Engineer: The target is BRISC and BRCA1-A complex member 2, from Daphnia.

Target sequence: MDDMENKIHPSFSDLVETALDFEYPGGPLELSKVTSEDDFVKPYTGHHFTFRIPYSGTFVEWEILFDPENPTQPPDFVCADDINCDPDSYCQMMQFWDLQSPDCLAKLVSQLIHIYKEYQISQILGFGKAAETYHSLVTAGVLVENIEACYLSRERKFNFLIKLNVNDEDLPVVKGLGSILVYAGLLFSLGMDGKILTHSLVISPYLERLLGSQLLDQLQSTSSFSQNIDALVLNDFSLSLYRILKKVRENHKRRRDTVSTLLGLYPTNVVFYDEELYSHIILLFKLDDARYVTHLELNDEAKFIFFAMDCPVKIAKEETIPYTETETLSFAHKPSTAEFSKYLHKTLSSKLKLFVNRALKSVTPA

Starting minibinder: MITLFQAQSVFRKIRRNFYLIWKEFGDFMSEEEKERFKEAFRAFEEAQKELFELFRENGNEMSPEEVLEFLREFLERYRRRR

Co-folded model of the target and the binder:
């Protein structure tokens, strides 16, 4: 949490912040167990803490120990698992630690994650059924960098997390998320016999909010993994995700193009538009000293909400609202921007003209 | 030959052990035991500082014999000061 980041010793806070924001194969790190109480010798805190590193559907904890008296030295690391590994012997960044590189801690952690992954895979290869599964995935074309495998000795099972290829071009910005991390993976838990016990979709918060529960349920219902991880089913699942995201991307582009066109057609009439999702735009027209508002909501269809601000309609004793009409339509496809602009102008002008006429009739005495 | 980097690596691990022992057993130590532990840590830090300076004076490399000789002399001085 960001509150723990504020407890980091000042000599290391920038390094830790960079490491927390860095893109790792399994997702972002979590910071925990920051020492807030005394060093037994000197009064400094925040130099000893734990990174929780996502790997294969679980977390591995690495204790990080900096020396405030020697802040230019690399930190020491303690992995919570019984890995008999000397990071100094295997990690090139320990030999070339340089604080002039602002991401040196992030890169060191990346290398340690790589070493941890290689160790876990070597353990998996010691189990016949897990080794068969791993090799079948690689033979079927799953890239090694997309496989996170481990043995969970306490549970007597294997986890295989298989990263799916996701194209992040032209995806919308989702409000409330600072960084757009596009990640999707399938997590399989296998028994000692190599058969699937469970499987689940692991998805970044960005994708979860972008797709929503309906599309996620649809995507998960198309997965049919029986007893073994089947590369063809993996490919079908990846293709389904690709098609869903392609439609999301196409809809976003269509909304953006529509709003952009309206901005060009009516530059002085735009009151507001959704700069993130391009989901709606509000136009104000002043005709014969009367104000008319058009609120266009852009989903699969275009929803026009027309308001005649100076044509009050009585809804209760001494309570009025503007005359309002709502209309939904699907825009006709046009092959060029110029044709779409002409079409959009003609459509809006026609509908607004008819609405104005009806609104004027609504306030005119019989 | 031992490099300064290798010595730094060893001292980082020894520092880690001091913190882990304190974390695990500090609450069970008497005040006298805590003070002895703190003394040992200060001695460790002094040894580190002196040894690393010696490494830098010798081109960031020292033989194992030279490092052991330093450590023997340091421990002898530390005992005499008590």
């Amino acid at each position: 949490m960001d509150d723990m980041e504020n407890k980091i010793h000042p000599s290391f806070s920038d390094l830790v912040e960079t490491a927390l924001d860095f893109e790792y194969p399994g997702g972002p790190l979590e910071l925990s167990k920051v020492t807030s109480e005394d060093d037994f010798v000197k009064p400094y805190t925040g130099h000893h803490f734990t990174f929780r590193i996502p790997y294969s559907g679980t977390f591995v904890e690495w204790e990080i120990l900096f020396d405030p008296e020697n802040p230019t030295q690399p930190p020491d690391f303690v992995c919570a698992d019984d890995i008999n590994c000397d990071p100094d012997s295997y990690c090139q960044m320990m030999q070339f630690w340089d604080l002039q590189s602002p991401d040196c801690l992030a890169k060191l952690v990346s290398q340690l994650i790589h070493i941890y992954k290689e160790y876990q895979i070597s353990q998996i290869l010691g189990f016949g059924k897990a080794a068969e599964t791993y090799h079948s995935l690689v033979t079927a074309g799953v890239l090694v960098e997309n496989i996170e495998a481990c043995y969970l000795s306490r549970e007597r099972k294997f986890n295989f997390l298989i990263k799916l290829n996701v194209n992040d071009e032209d995806l919308p910005v989702v409000k409330g998320l600072g960084s757009i991390l596009v990640y999707a993976g399938l997590l399989f838990s296998l028994g000692m016999d190599g058969k699937i016990l469970t499987h689940s979709l692991v998805i970044s918060p960005y994708l979860e909010r972008l797709l929503g529960s309906q599309l996620l349920d649809q995507l998960q219902s198309t997965s049919s993994f029986s007893q073994n991880i089947d590369a063809l089913v993996l490919n079908d699942f990846s293709l389904s995700l690709y098609r869903i995201l392609k439609k999301v991307r196409e809809n976003h582009k269509r909304r953006r193009d529509t709003v952009s066109t309206l901005l060009g057609l009516y530059p002085t009439n735009v009151v507001f538009y959704d700069e993130e999702l391009y989901s709606h735009i509000i136009l104000l027209f002043k005709l014969d000293d009367a104000r008319y508002v058009t609120h266009l909501e852009l989903n699969d269809e275009a929803k026009f909400i027309f308001f005649a601000m100076d044509c009050p309609v009585k809804i209760a004793k001494e309570e009025t609202i503007p005359y309002t009409e709502t209309e939904t339509l699907s825009f006709a496809h046009k092959p060029s921007t110029a044709e779409f602009s002409k079409y959009l102008h003609k459509t809006l002008s026609s509908k607004l003209k008819l609405f104005v006429n009806r609104a004027l009739k609504s306030v005119t005495p019989a | 030959m031992i490099t300064l980097f290798q010595a730094q690596s060893v001292f980082r691990k020894i520092r880690r052990n001091f913190y882990l022992i304190w974390k695990e057993f500090g609450d069970f130590m008497s005040e006298e035991e805590k003070e002895r532990f703190k003394e040992a840590f200060r001695a460790f830090e002094e040894a580190q500082k002196e040894l690393f300076e010696l490494f830098r004076e010798n081109g960031n490399e020292m033989s194992p014999e030279e490092v052991l000789e330093f450590l023997r002399e340091f421990l002898e001085r530390y005992r005499r000061r008590r």

All structures and binding outcomes here are computed rather than measured.

With arginine 15 to tyrosine, phenylalanine 41 to tyrosine and glutamate 45 to serine, does the minibinder bind less or more avidly?

Analyst: More avidly, by prediction, so this candidate becomes the parent. Tyr15 gives up arginine's salt bridge to target Asp67 but still lies against it and Leu65, while Tyr41 stays on target Phe40 and Val41. Ser45 sheds both a salt bridge to target Lys42 and a negative charge near Asp67. Less repulsion may help, though no mutation is isolated.

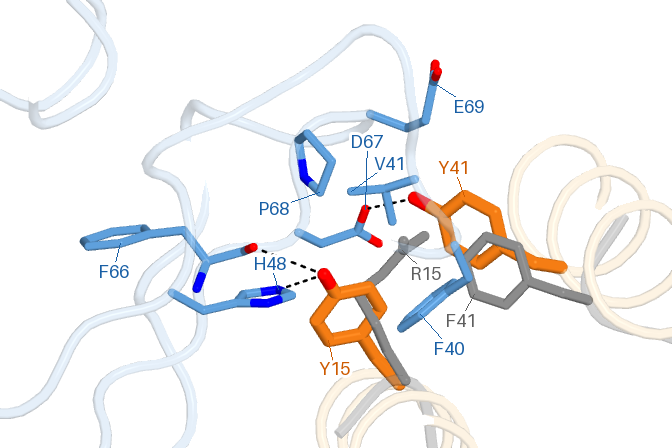
Arginine 15 to tyrosine and phenylalanine 41 to tyrosine, old side chains gray and new orange, with target Phe40, Val41 and Asp67 in blue. Only one of the repeated predictions is pictured each time, with dashes for its possible hydrogen bonds; the text counts only contacts that most of the models share.

Engineer: Does binding get worse or better with phenylalanine 5 to threonine and serine 45 to tyrosine?

Analyst: Far worse, the prediction says, with no reliable placement on the target. Threonine probably cannot cover target Asp88, Met94 and Gln95 as Phe5 does, and tyrosine may crowd target Glu69, which Ser45 only grazes.

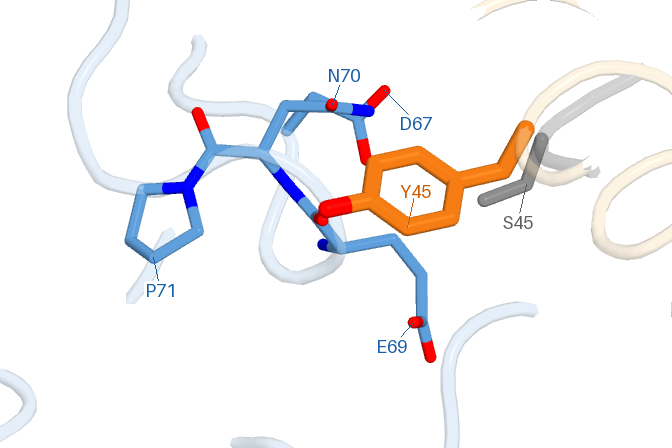
Serine 45 to tyrosine, overlaid on the parent's pose, near target Asp67, Glu69 and Asn70.

Engineer: Are phenylalanine 5 to tyrosine, tyrosine 19 to arginine and glutamine 48 to arginine together a gain or a loss?

Analyst: A large predicted loss, leaving the binding mode uncertain. In the parent, Phe5 meets target Met94, Tyr19 rests on target His48 and Leu65, and Gln48 is peripheral. Burying a new hydroxyl or charge may be costly.

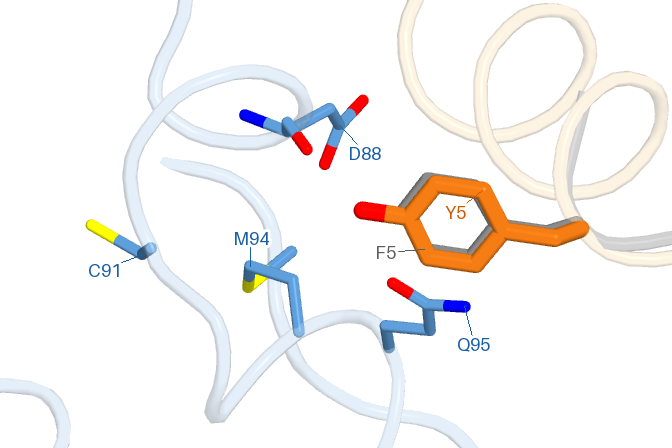
Phenylalanine 5 to tyrosine, overlaid on the parent's pose, near target Asp88, Met94 and Gln95.

Engineer: After glutamine 8 to lysine, tyrosine 15 to phenylalanine and arginine 16 to lysine, does binding go down?

Analyst: Yes, predicted binding drops sharply, and no dependable complex emerges. The parent's Arg16 pairs with target Asp76 and hydrogen-bonds to the backbone of Phe77, a geometry lysine may not reproduce. Losing the Tyr15 hydroxyl or adding charge near target Gln73 could also contribute.

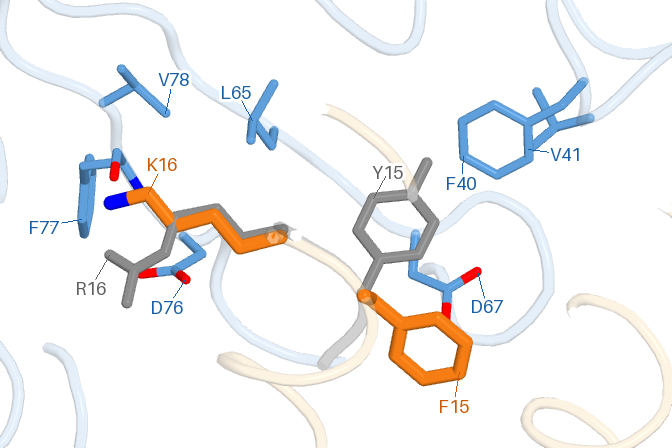
Arginine 16 to lysine and tyrosine 15 to phenylalanine, overlaid on the parent's pose, near target Leu65, Asp67 and Asp76.

Engineer: Do lysine 38 to arginine, phenylalanine 44 to tyrosine and lysine 49 to arginine impair binding?

Analyst: No, they improve predicted binding, giving a new parent. Lys38 simply leans on target Phe40, whereas Arg38 adds a salt bridge to target Asp38 and a hydrogen bond to the backbone of Asp39, despite the nearby positive Lys42. That plausibly explains the gain, since Tyr44 only brushes target Asp67 and Arg49 keeps the existing bridge to target Glu69.

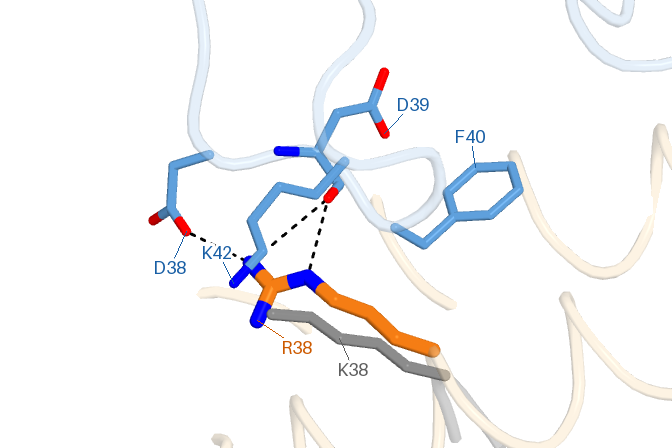
Lysine 38 to arginine beside target Asp38, Asp39, Phe40 and Lys42.

Engineer: Evaluate the effect on affinity of tyrosine 15 to alanine, phenylalanine 18 to aspartate and phenylalanine 37 to valine.

Analyst: Computed affinity decreases greatly, with no trustworthy pose. All three original rings contact target Phe40, and the parent's Tyr15 also hydrogen-bonds to target His48 and the backbone of Phe66. The mutations probably strip away this cover and put a charge beside a nonpolar ring.

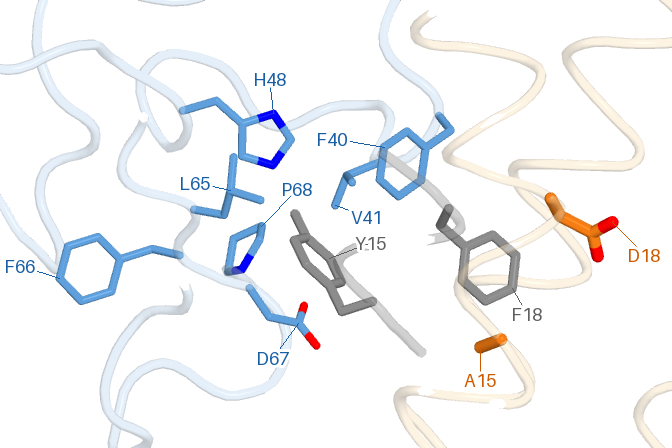
Tyrosine 15 to alanine and phenylalanine 18 to aspartate, overlaid on the parent's pose, near target Phe40, His48 and Phe66.

Engineer: With phenylalanine 18 to methionine and lysine 23 to arginine, does the candidate bind less or more avidly?

Analyst: More avidly, as modelled, and both mutations carry forward. Met18 keeps the contact with target Phe40, and Arg23 keeps the salt bridge to target Glu63. Binder Tyr41 gains a hydrogen bond to the backbone of target Glu69, but the mutated residues' own contacts do not explain the improvement.

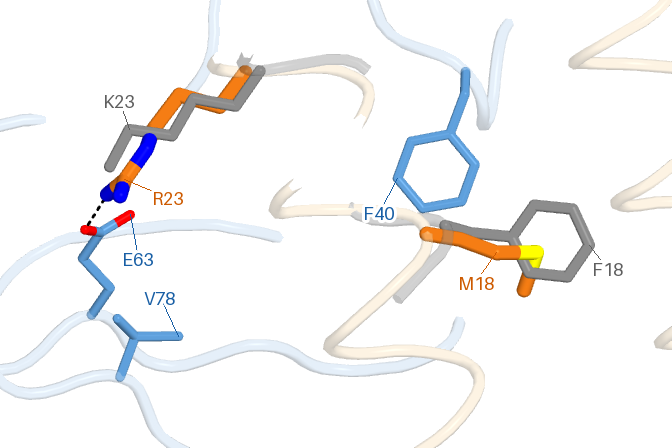
Lysine 23 to arginine and phenylalanine 18 to methionine, with target Phe40, Glu63 and Val78.

Engineer: Is binding worse or better with leucine 20 to tyrosine and arginine 23 to isoleucine?

Analyst: It is expected to be worse. Tyr20 trades leucine's packing against target Val78 for hydrogen bonds to His48 and Glu63, while Ile23 loses the salt bridge to target Glu63 and finds no lasting partner. The new bonds apparently do not repay the losses.

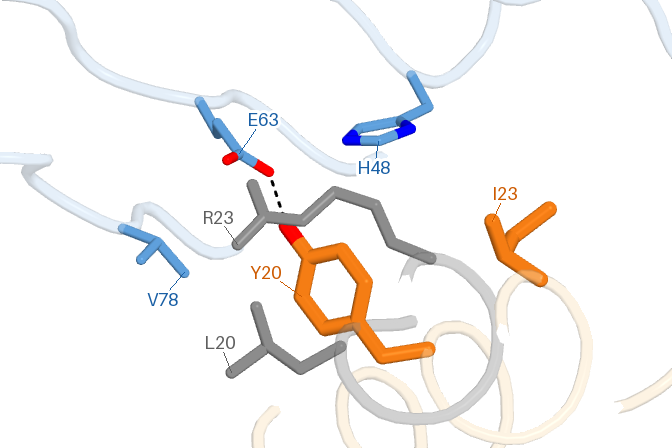
Leucine 20 to tyrosine and arginine 23 to isoleucine, with target His48, Glu63 and Val78.

Engineer: Is combining tyrosine 15 to phenylalanine, tyrosine 41 to glutamine and arginine 49 to valine a gain or a loss?

Analyst: A large loss, by prediction. Phe15 lacks the hydrogen bonds to target His48 and Phe66, and Gln41 lacks those to target Asp67 and Glu69. Both still touch target Phe40 and Val41, and binder position 49 stays marginal, so the tyrosines' hydroxyls and broader packing probably matter.

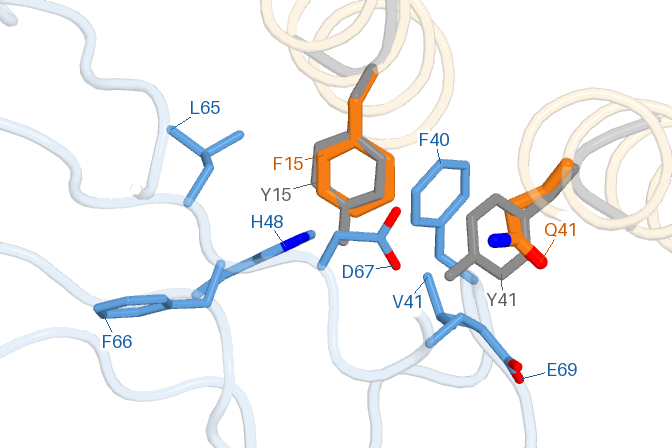
Tyrosine 15 to phenylalanine and tyrosine 41 to glutamine, with target His48, Phe66, Asp67 and Glu69.

Engineer: After arginine 12 to histidine, tyrosine 19 to isoleucine and arginine 23 to histidine, does binding go down?

Analyst: Yes, computed binding falls steeply, and the candidate cannot be placed with confidence. The parent's Arg12 and Arg23 pair with target Asp88 and Glu63, respectively, and shorter, mostly neutral histidine is probably a poor substitute. Isoleucine also lacks the hydroxyl that Tyr19 offers target Glu63.

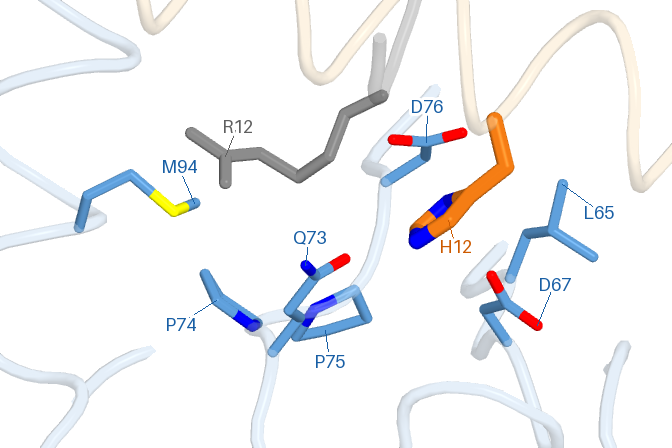
Arginine 12 to histidine, overlaid on the parent's pose, near target Gln73, Pro74, Asp76 and Met94.

Engineer: Do phenylalanine 5 to asparagine, arginine 12 to glycine and tyrosine 41 to phenylalanine impair binding?

Analyst: Yes, predicted binding is severely impaired, with no clear docking arrangement. The parent's Phe5 and Arg12 both engage target Asp88 and Met94. Glycine removes the arginine side chain and may loosen the helix, while Phe41 has no hydroxyl for target Asp67 or Glu69. Any of these changes could contribute.

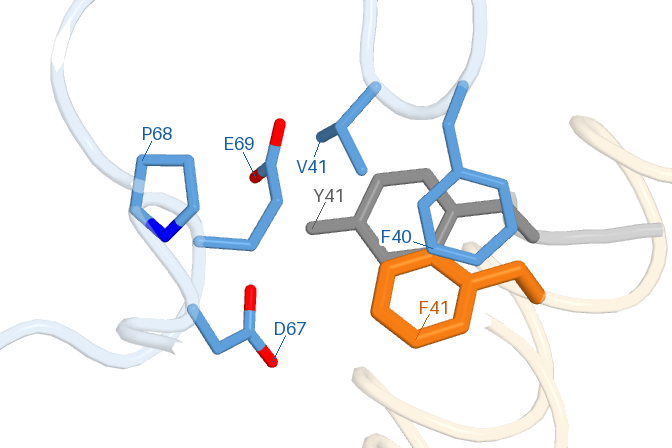
Tyrosine 41 to phenylalanine, overlaid on the parent's pose, near target Phe40, Asp67 and Glu69.

Engineer: Evaluate the effect on affinity of arginine 16 to valine and tyrosine 19 to leucine.

Analyst: Modelled affinity decreases greatly, and the pose is unresolved. Both parent residues lie against target Leu65 while reaching a target acid: Asp76 for Arg16, Glu63 for Tyr19. Smaller, purely nonpolar side chains presumably cannot do both jobs.

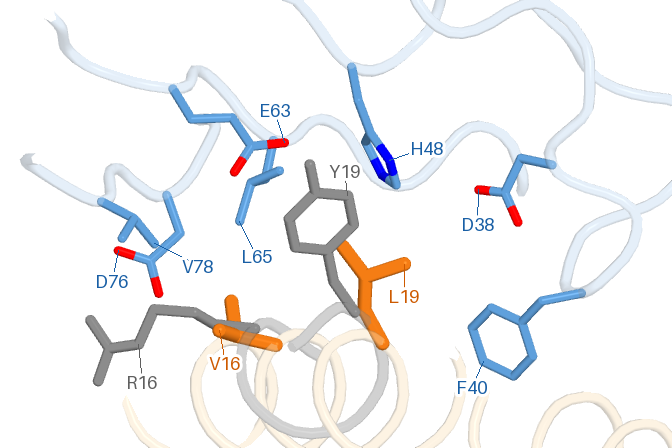
Tyrosine 19 to leucine and arginine 16 to valine, overlaid on the parent's pose, near target Glu63, Leu65 and Asp76.

Engineer: With arginine 38 to tyrosine, tyrosine 44 to threonine and arginine 49 to asparagine, does the candidate bind less or more avidly?

Analyst: Far less avidly, according to the prediction. Tyr38 only skims the target loop around Phe40, losing arginine's bonds to target Asp38 and Asp39. Binder positions 44 and 49 have little contact to lose, which makes position 38 the likeliest cause.

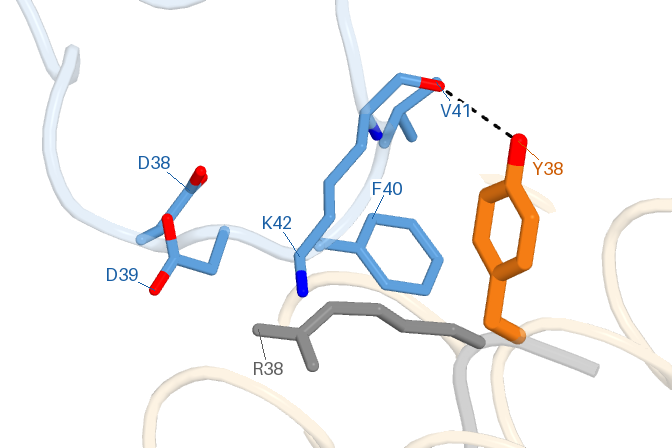
Arginine 38 to tyrosine beside target Asp38, Asp39, Phe40 and Lys42.

Engineer: Does binding get worse or better with phenylalanine 5 to asparagine, arginine 49 to lysine and tyrosine 78 to tryptophan?

Analyst: Worse, as computed. Asn5 loses the ring's packing against target Asp88, Met94 and Gln95, and a salt bridge from Lys49 to target Glu69 apparently fails to compensate. Binder position 78 makes no lasting contact either way. This loss is milder than in the earlier Asn5 candidate, suggesting that Gly12 or Phe41 adds to the damage there.

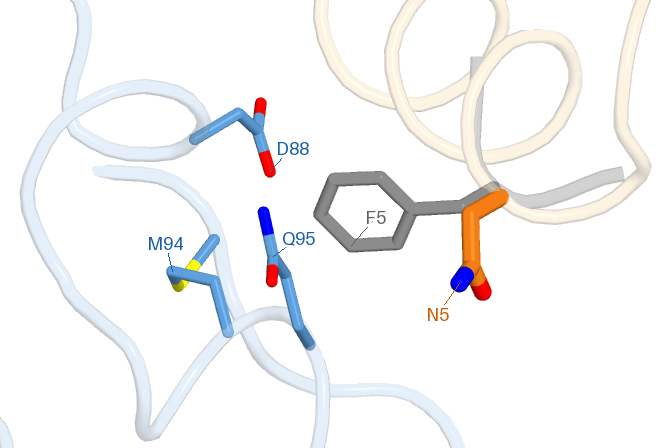
Phenylalanine 5 to asparagine, with target Asp88, Met94 and Gln95.

Engineer: Which design is best overall?

Analyst: The current parent, carrying Tyr15, Met18, Arg23, Arg38, Tyr41, Tyr44, Ser45 and Arg49. It is predicted to bind far better than the starting design, with a confidently modelled interface.

Final sequence: MITLFQAQSVFRKIYRNMYLIWREFGDFMSEEEKERFREAYRAYSEAQRELFELFRENGNEMSPEEVLEFLREFLERYRRRR

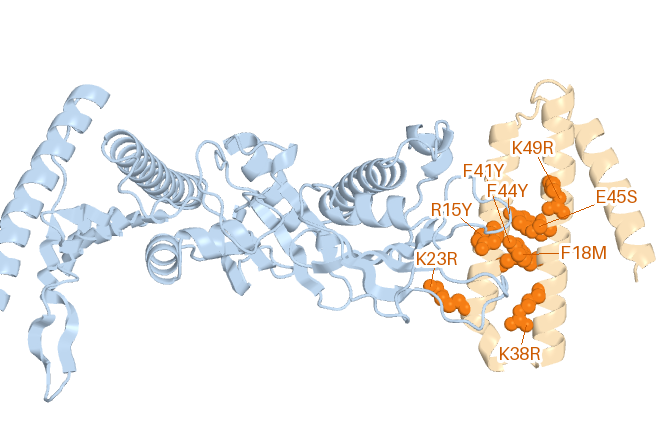
The final complex, target pale blue and binder pale orange, with side chains that differ from the start as orange spheres.

Engineer: What does this target want from a binder?

Analyst: The predictions favor long, positive side chains facing its acids: binder Arg12, Arg16, Arg23 and Arg38 pair with target Asp88, Asp76, Glu63 and Asp38, respectively. They favor tyrosines at binder positions 15, 19 and 41, whose rings pack around target Phe40 while their hydroxyls form hydrogen bonds. They also favor nonpolar cover, with binder Met18, Trp22 and Phe37 on target Phe40, Leu20 on target Val78, and Phe5 on target Met94.

Because the mutations come in groups, each position's role is an inference. Still, the predictions argue against shrinking the contacting rings to small side chains, removing those hydroxyls, replacing those arginines, or placing an acid beside target Phe40 or Asp67.